Student: The site on this target, a translation initiation inhibitor from Pseudomonadota, has a lone histidine among its loop residues. I have the target and an antibody Fv to start from.

Target: MADTIPVDLPQLAQPFSWATRAAGLMFTGHGPVDASGAIAGDTMTEQARITLDNLAKAVAAAGATMDDVAQVLVYLSDVKAMPDFDAEYRRHFRAPYPNRTCVGVQGFAHPAMRVELVAYVALPAERA

Starting Fv: VH: QVQLQESGPGLVKPSETLSLTCTVSGFKVSRQDWHWVRQAPGKGLEWLGVITLFGETGYNTPFTSRLTISVDTSKNQFSLKLSSVTAADTAVYYCARGTDLSFDHWGQGTLVTVSS VL: EIVLTQSPDFQSVTPKEKVTITCRASQSIDSKLHWYQQKPDQSPKLLIKHASKLESGIPSRFSGSGSGTDFTLTINSLEAEDAATYYCQQGEDLTFTFGQGTKLEIK

The predicted pose of the binder on its target:
């Protein structure tokens, strides 16, 4: 049903794909994973940059741009750090912005994570 | 700059538990996947298991009932326990860092001999 | 369980020759195949990841190719220091395996 989209990000041992496509949409989720596969960055600013750079790489792998992102779900370990996240976010997106929700969560799969996001991307029509 | 060093007894009696520790320096053990691999004398590499940065474990099928891999973040170490050993468990044991589904850093290896 | 079968088990080789080693997976693993070199009394060393990505510091005479089930490691102009045992390895979903190894010796 869903097709995997290959992304030039390190593959982790956990059972997931970085990106899939189905029904004209791309489904993708990202955290602050660096090129070695480690959780990297000590601050929200650093982790947001890594996370958003990973998202941009995945979107490009699908043949899309950040302007094609329809919705972003943002999860923060501390909602008070939203200004630091948004500073990096504004470097990756421009108006009109995608739909967005941003919430604080009690924790992530890894205790060093400060941010994780899910994005849904409107993909270009297939070639005829 | 990442360095791994195995430590533990070089001789283990049959039916006892083989216990090894890998000390990691230059990198936080909590932020990556860690593997144990062994090599019997004159034989090939045999993957034993992994503990992931998320605390999940995976063990090679023949070892699922005997193998435990764990992490001690306060000491920046991860460990292997292999119970009920026999002479077939005599090998050089390596610890390794898992990156991108591959093993990019290895310890020097430590020989463990199982003998009465 | 995914089995990796290497060929040949052993090869005696002449310096400057092109050498190929193959690894066949029992089922498709896409490009998730990695190559290691192990010299006597040393730890394995990662050469190539994901079939064709040469690791930093590895000489350019080493290359890899393949996808699906059939993979090849190539040494384009063999040097004496390349005498070693070579292993392929795959892994995903908390399960990893090695091929049985290919030993290269200098004639």
């Amino acid at each position: 049903m869903a097709d995997t989209i290959p992304v030039d990000l390190p593959q982790l041992a956990q059972p997931f794909s970085w990106a899939t496509r189905a029904a004209g949409l791309m489904f993708t989720g990202h955290g602050p994973v660096d090129a070695s596969g480690a959780i990297a960055g000590d601050t929200m600013t650093e982790q947001a940059r890594i996370t958003l750079d990973n998202l941009a790489k995945a979107v490009a792998a699908a043949g899309a741009t950040m302007d094609d992102v329809a919705q972003v779900l943002v999860y923060l370990s501390d909602v008070k750090a939203m200004p630091d996240f948004d500073a990096e976010y504004r470097r990756h997106f421009r108006a009109p912005y995608p739909n967005r929700t941003c919430v604080g969560v009690q924790g992530f799969a890894h205790p060093a994570m400060r941010v994780e996001l899910v994005a849904y991307v409107a993909l270009p029509a297939e070639r005829a | 700059q990442v360095q791994l060093q195995e430590s533990g007894p070089g001789l283990v009696k049959p039916s006892e538990t083989l216990s090894l520790t890998c000390t990691v320096s230059g990198f936080k053990v909590s932020r990556q996947d860690w593997h144990w691999v062994r090599q019997a004398p004159g034989k090939g590499l045999e993957w034993l298991g992994v503990i992931t940065l998320f605390g999940e474990t995976g063990y090679n099928t023949p070892f699922t009932s005997r193998l435990t891999i764990s992490v001690d973040t306060s000491k920046n170490q991860f460990s292997l326990k292999l119970s009920s050993v026999t002479a077939a468990d005599t090998a050089v044991y390596y610890c390794a860092r898992g990156t991108d589904l591959s093993f990019d850093h290895w310890g020097q290896g430590t020989l463990v001999t199982v003998s009465s | 369980e995914i089995v990796l079968t290497q060929s040949p088990d052993f090869q005696s080789v002449t310096p400057k020759e092109k050498v190929t080693i193959t690894c066949r997976a029992s089922q498709s693993i896409d490009s998730k195949l990695h190559w290691y070199q192990q010299k006597p009394d040393q730890s394995p060393k990662l050469l190539i990841k994901h079939a064709s990505k040469l690791e930093s510091g590895i000489p350019s005479r080493f290359s890899g190719s393949g996808s699906g089930t059939d993979f090849t490691l190539t040494i384009n102009s063999l040097e004496a220091e390349d005498a070693a045992t070579y292993y392929c390895q795959q892994g995903e979903d908390l399960t990893f395996t090695f091929g049985q190894g290919t030993k290269l010796e200098i004639k």

How do they meet?

Tutor: Every structure and every effect on binding discussed here is computed, not measured. Numbering runs sequentially along each chain, with no antibody scheme. Your histidine is target H110, and heavy-chain L53 and F54 rest against it. Heavy-chain R31 forms a salt bridge with target D42, while the heavy chain also meets target S36, A38 and I39. Both antibody chains reach the target loop running from P10 to Q14. Each step is compared with the baseline, meaning the best design so far.

Student: What does light-chain D93->G do in CDR-L3?

Tutor: It is predicted to be beneficial and becomes the baseline. The aspartate only grazes target A13 and P15, and glycine keeps a faint contact with A13. Little is given up, so the gain may come from shedding an unpartnered charge or from freeing the loop's backbone.

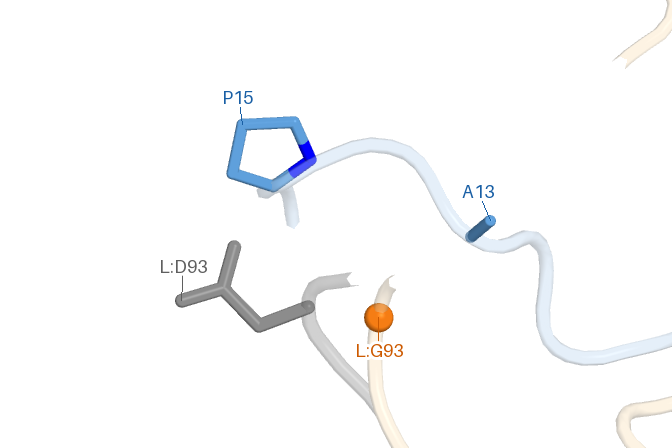
Light-chain D93->G, with the old side chain in gray, the new residue in orange and target A13 and P15 in blue. Throughout, dashed lines are the polar contacts of just the one model drawn; the description keeps to bonds found in a majority of the models.

Student: And its neighbour, light-chain L94->P?

Tutor: That scores far below the baseline. The leucine only brushes target A13 at this point, yet the proline variant has no reliable placement on the target. So small a contact hardly explains the loss. Proline restricts the backbone and removes its amide hydrogen, which may distort CDR-L3.

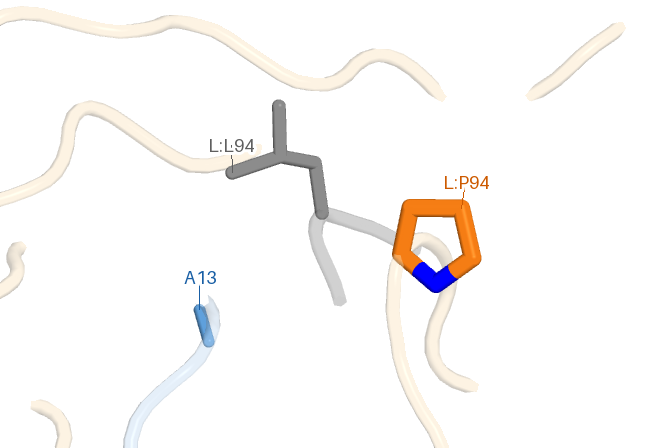
Light-chain L94->P beside target A13.

Student: In CDR-H1, how does heavy-chain R31->G fare?

Tutor: It is predicted to be strongly deleterious. Besides pairing with target D42, the arginine lies against target I39 and A112 and hydrogen-bonds to the I39 backbone through both its side chain and its own backbone. With glycine, the binding arrangement is uncertain. Removing the side chain probably costs both a charge pair and a packing surface.

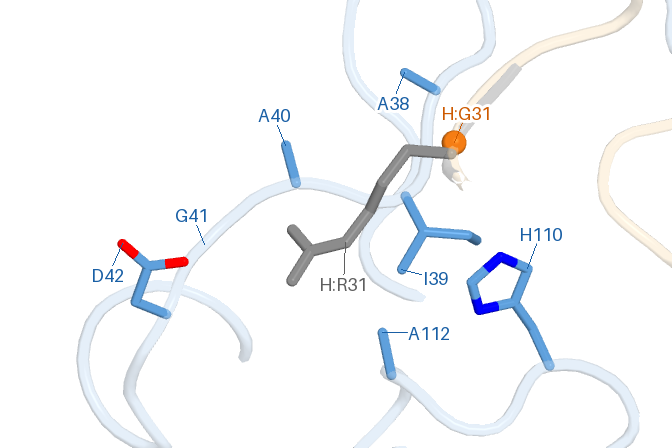
Heavy-chain R31->G with target I39, D42, A112 and their neighbours.

Student: What about heavy-chain D100->L in CDR-H3?

Tutor: The variant scores far below the baseline. Aspartate sits against target P10 and hydrogen-bonds to the backbone of target Q11. Leucine has a similar branched shape, but its side chain cannot make that bond, which may be why no dependable complex emerges.

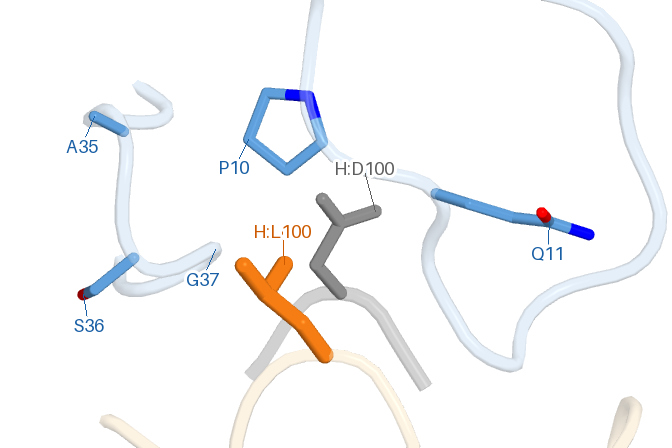
Heavy-chain D100->L near target P10, Q11 and A35 to G37.

Student: Suppose CDR-H2 carries heavy-chain L53->N.

Tutor: A strongly deleterious effect is predicted. Leucine nestles against target I39 and H110, whereas the asparagine variant cannot be placed with confidence. An isoleucine and a histidine ring offer surfaces suited to nonpolar packing, and a polar amide would likely give up water there for little return.

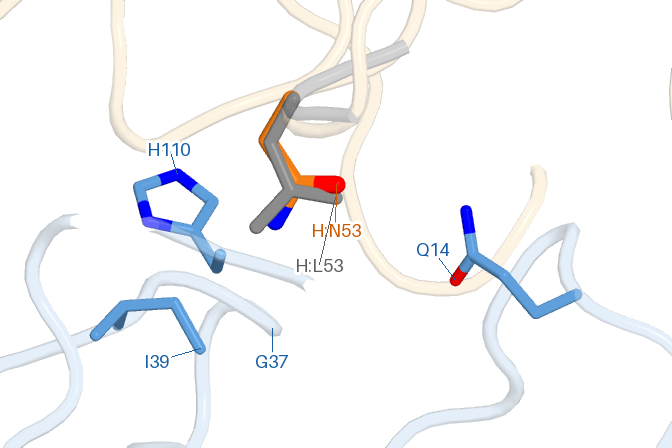
Heavy-chain L53->N among target Q14, G37, I39 and H110.

Student: How does heavy-chain R31->K compare with the baseline?

Tutor: It scores below it, though the drop is smaller than with glycine. Arginine's contacts with target I39, D42 and A112 give way to an uncertain pose, so I cannot say whether lysine keeps the salt bridge. Positive charge alone seems insufficient. Arginine's longer reach and flat guanidinium group may let it engage D42 and the I39 backbone together.

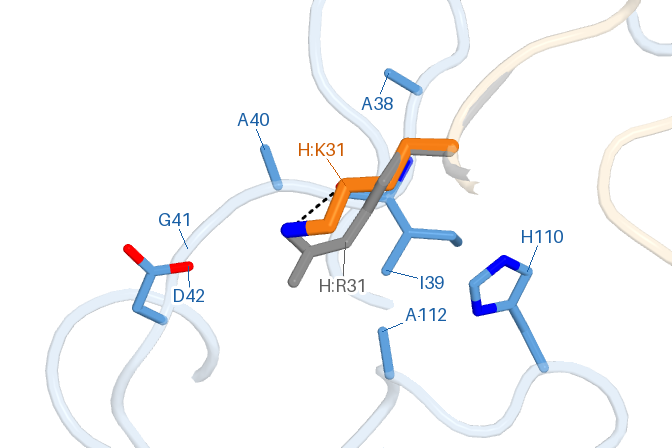
Heavy-chain R31->K with target A38 to D42, H110 and A112.

Student: What happens with heavy-chain L53->P?

Tutor: It is predicted to be severely deleterious. Where leucine covers target I39 and H110, proline yields no trustworthy pose. It is nonpolar too, but its ring folds back onto the backbone, so it probably lacks the reach and may also bend CDR-H2.

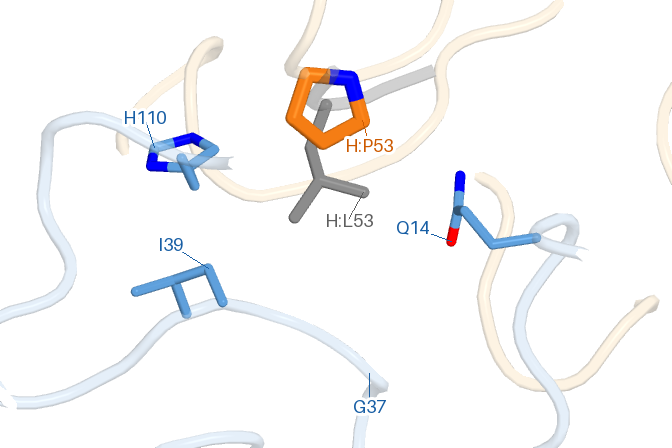
Heavy-chain L53->P laid onto the earlier design's pose, with target Q14, G37, I39 and H110.

Student: And heavy-chain D100->Y?

Tutor: Tyrosine scores far below the baseline, so aspartate stays. No settled arrangement replaces the contacts with target P10 and the Q11 backbone. Tyrosine can hydrogen-bond, but its hydroxyl sits at the far end of a bulky ring. Together with the leucine result, this suggests a need for a short side chain that accepts a hydrogen bond.

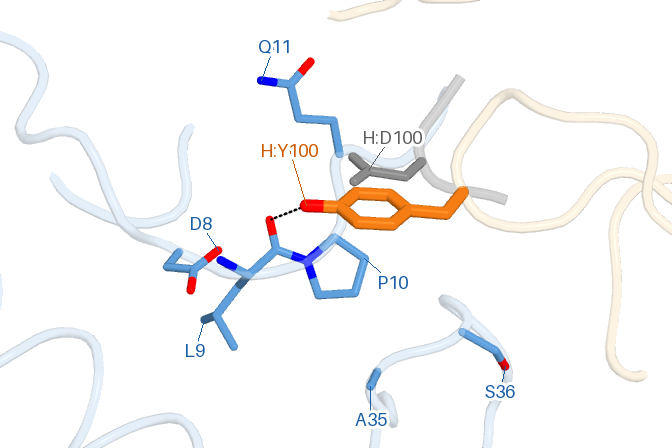
Heavy-chain D100->Y beside target D8 to Q11, A35 and S36.

Student: One residue along, what is the effect of heavy-chain L101->E?

Tutor: The substitution is predicted to be highly deleterious. Leucine leans on target Q11, and with glutamate the antibody's position becomes unclear. Although glutamine has a polar tip, its methylene groups offer a surface for packing. A carboxylate may be costly to bury there, especially beside the negative heavy-chain D100.

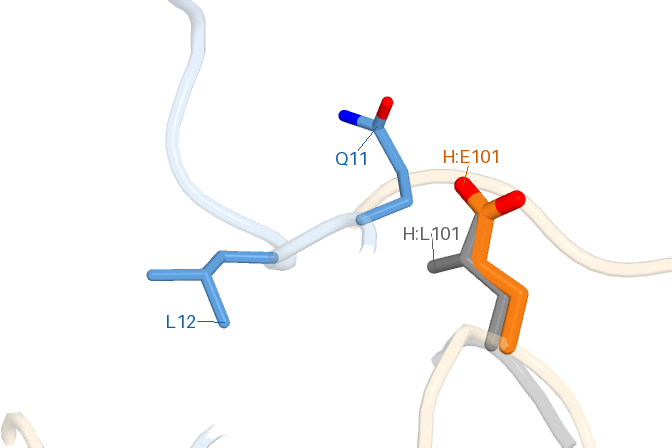
Heavy-chain L101->E with target Q11 and L12.

Student: Where does heavy-chain T52->D, in CDR-H2, land?

Tutor: It scores far below the baseline. Threonine is only in marginal contact with target A13 and Q14 in this baseline, and the aspartate variant has no well-defined pose. The contacts do not account for so large an effect. Perhaps threonine helps shape the loop, or a charge is poorly tolerated there.

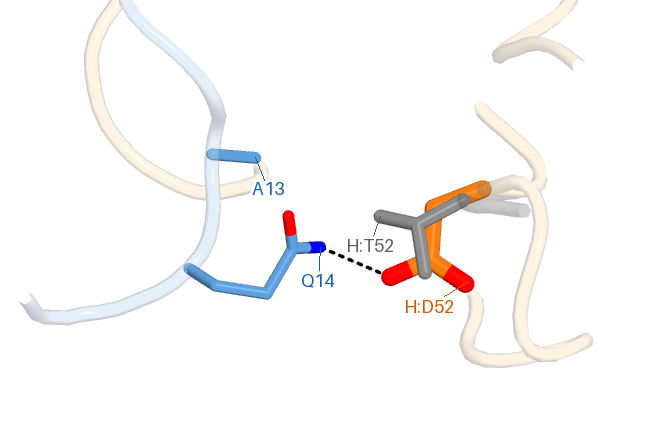
Heavy-chain T52->D near target A13 and Q14.

Student: What about heavy-chain L53->M?

Tutor: Methionine is predicted to be beneficial and is carried forward with light-chain G93. It preserves leucine's packing against target I39 and H110 and adds a hydrogen bond from its own backbone to H110. Elsewhere, heavy-chain Q32 loses a hydrogen bond to target S36. Given the asparagine and proline results, this position appears to favor a nonpolar side chain with some length, and methionine's flexibility may let the backbone settle better.

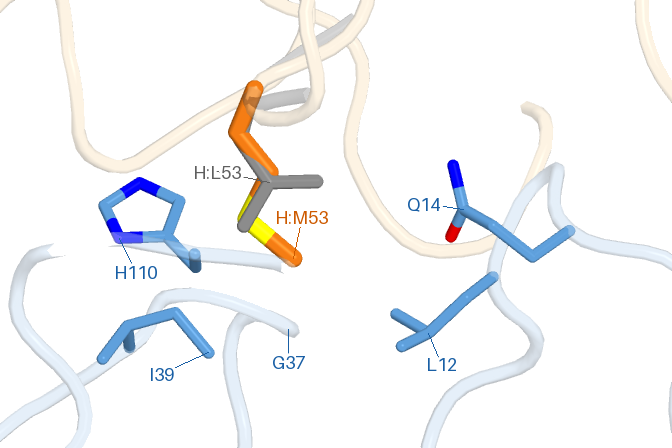
Heavy-chain L53->M among target L12, Q14, G37, I39 and H110.

Student: In CDR-L1, what does light-chain K32->R do?

Tutor: It is predicted to be neutral, and the baseline keeps lysine. Here lysine just skims target Q11, while arginine lies more fully against it. Both are long and positively charged, and the extra contact brings no evident advantage.

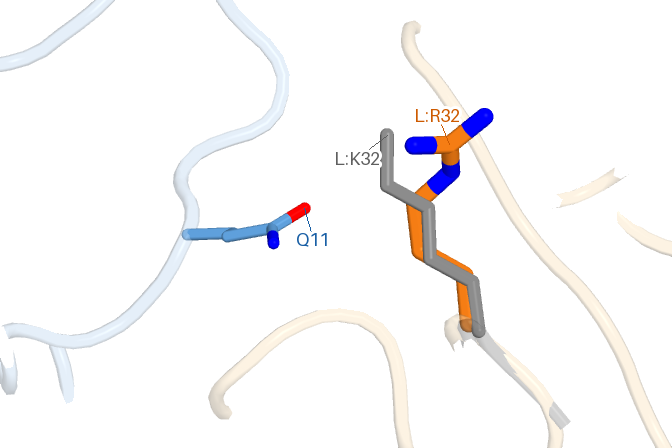
Light-chain K32->R beside target Q11.

Student: How does light-chain G93->F turn out?

Tutor: It scores below the baseline. In place of glycine's faint contact with target A13, phenylalanine makes a hydrogen bond between its backbone and that of A13 and presses against target Q14 and P15. Heavy-chain M53 also picks up target L12. These added contacts do not explain a loss. Since glycine outranks both aspartate and phenylalanine, small size or backbone freedom may matter more here than contact area.

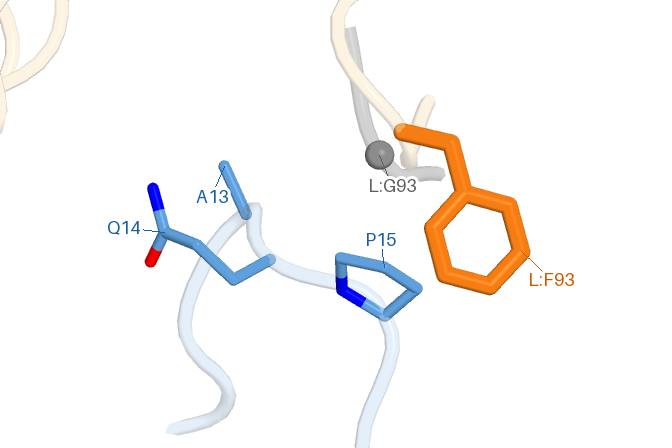
Light-chain G93->F with target A13, Q14 and P15.

Student: Back in CDR-H3, what comes of heavy-chain T99->R?

Tutor: That step is predicted to be deleterious and is not kept. Threonine and arginine both rest on target S36, so the contacts offer no clear cause. Arginine brings bulk and charge without finding a salt bridge, which may be a burden beside this small serine.

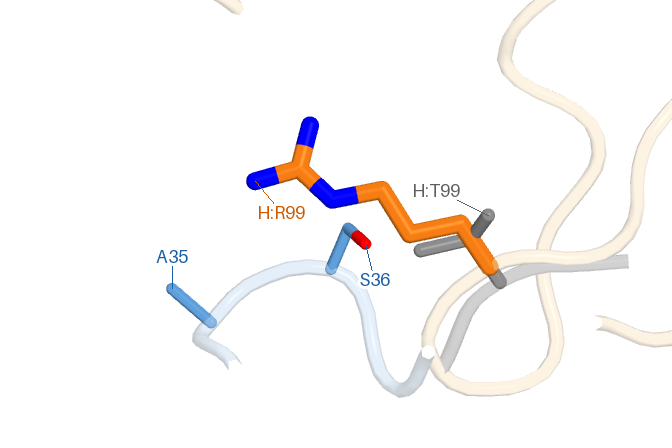
Heavy-chain T99->R near target A35 and S36.

Student: And heavy-chain S102->R, in the same loop?

Tutor: It scores above the baseline and takes its place. Neither serine nor arginine holds a persistent contact with the target. Elsewhere, however, heavy-chain L101 gains packing against target A13, and light-chain K32 gains a hydrogen bond to target Q11. The benefit is presumably indirect, perhaps through the shape of CDR-H3 or its fit against the light chain.

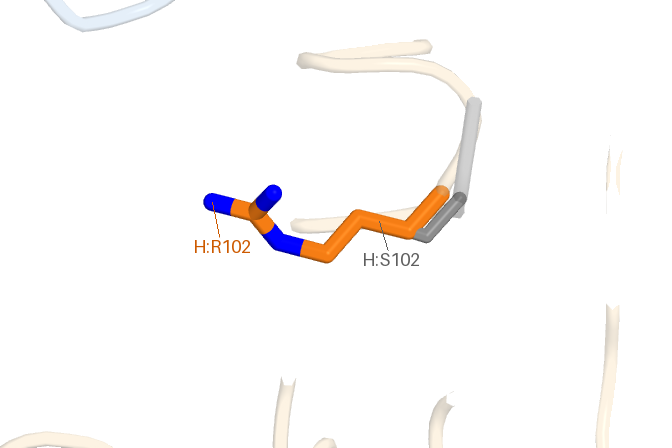
Heavy-chain S102->R, with no target residue close enough to be drawn.

Student: What does heavy-chain E56->Y do in CDR-H2?

Tutor: It is predicted to be strongly deleterious, so glutamate remains. Glutamate hydrogen-bonds to target Q14, whereas tyrosine only lies against it. Light-chain K32 also loses its hydrogen bond to target Q11. Heavy-chain M53 gains contact with target L12, and light-chain L94 with target A13, but this packing apparently cannot replace the polar bonds to the glutamines.

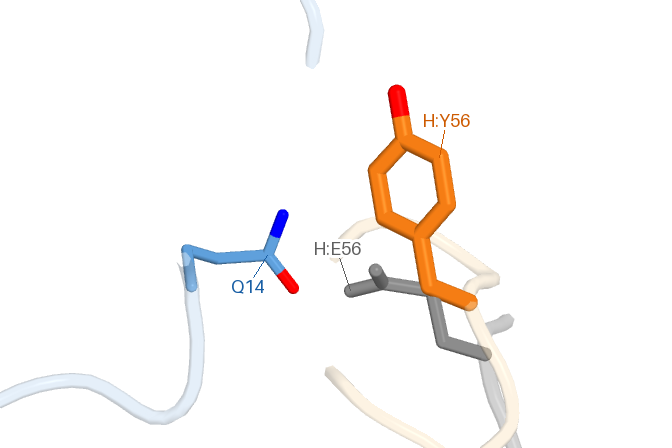
Heavy-chain E56->Y beside target Q14.

Student: How does heavy-chain T99->A fare?

Tutor: Alanine scores above the baseline and is kept. Like threonine, it sits against target S36. Heavy-chain Q32 regains its hydrogen bond to S36 while losing one to the backbone of target A38. With arginine below threonine and alanine above it, a smaller side chain seems to let this target loop seat more comfortably.

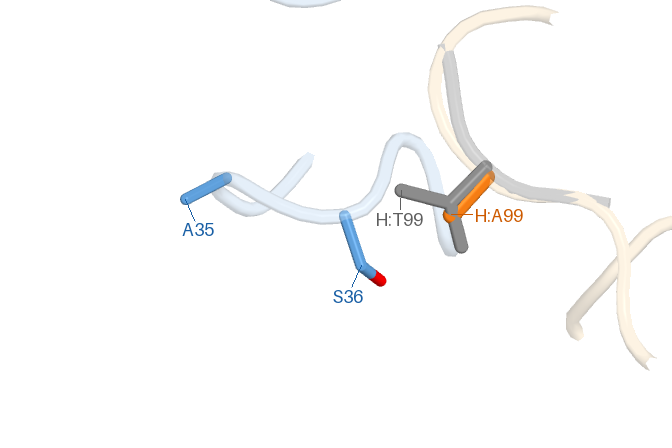
Heavy-chain T99->A near target A35 and S36.

Student: Which design is best overall?

Tutor: The one combining light-chain D93->G with heavy-chain L53->M, S102->R and T99->A. It scores far above the starting Fv, and its interface is predicted with confidence.

Final Fv: VH: QVQLQESGPGLVKPSETLSLTCTVSGFKVSRQDWHWVRQAPGKGLEWLGVITMFGETGYNTPFTSRLTISVDTSKNQFSLKLSSVTAADTAVYYCARGADLRFDHWGQGTLVTVSS VL: EIVLTQSPDFQSVTPKEKVTITCRASQSIDSKLHWYQQKPDQSPKLLIKHASKLESGIPSRFSGSGSGTDFTLTINSLEAEDAATYYCQQGEGLTFTFGQGTKLEIK

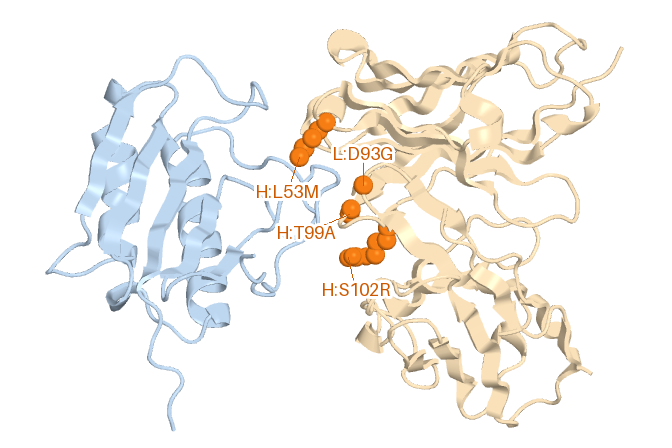
The whole final complex, with the target in pale blue, the antibody in pale orange and the side chains that differ from the start as orange spheres.

Student: So what does this target want from a binder?

Tutor: The predictions favor arginine at heavy-chain position 31, engaging target D42 and I39, and a long, flexible nonpolar side chain at heavy-chain position 53, against target I39 and H110. Heavy-chain F27, S30, Q32 and F54 also contribute to the modelled interface, though no step tests them.

Along the target's P10 to Q14 loop, they favor hydrogen bonds backed by nonpolar packing. Heavy-chain D100 supplies a short acceptor for the Q11 backbone, heavy-chain E56 an acceptor for Q14, and heavy-chain L101 a nonpolar surface for Q11 and A13. Light-chain K32 and E92 also hydrogen-bond to target Q11, and arginine does about as well as that lysine. Small residues are preferred at heavy-chain position 99 and light-chain position 93, while heavy-chain R102 appears to help indirectly.

They disfavor proline at heavy-chain position 53 or light-chain position 94, new negative charge at heavy-chain positions 52 or 101, a polar amide against target I39, and trading the acidic hydrogen-bonding side chains for greasy or aromatic ones, even where that adds packing.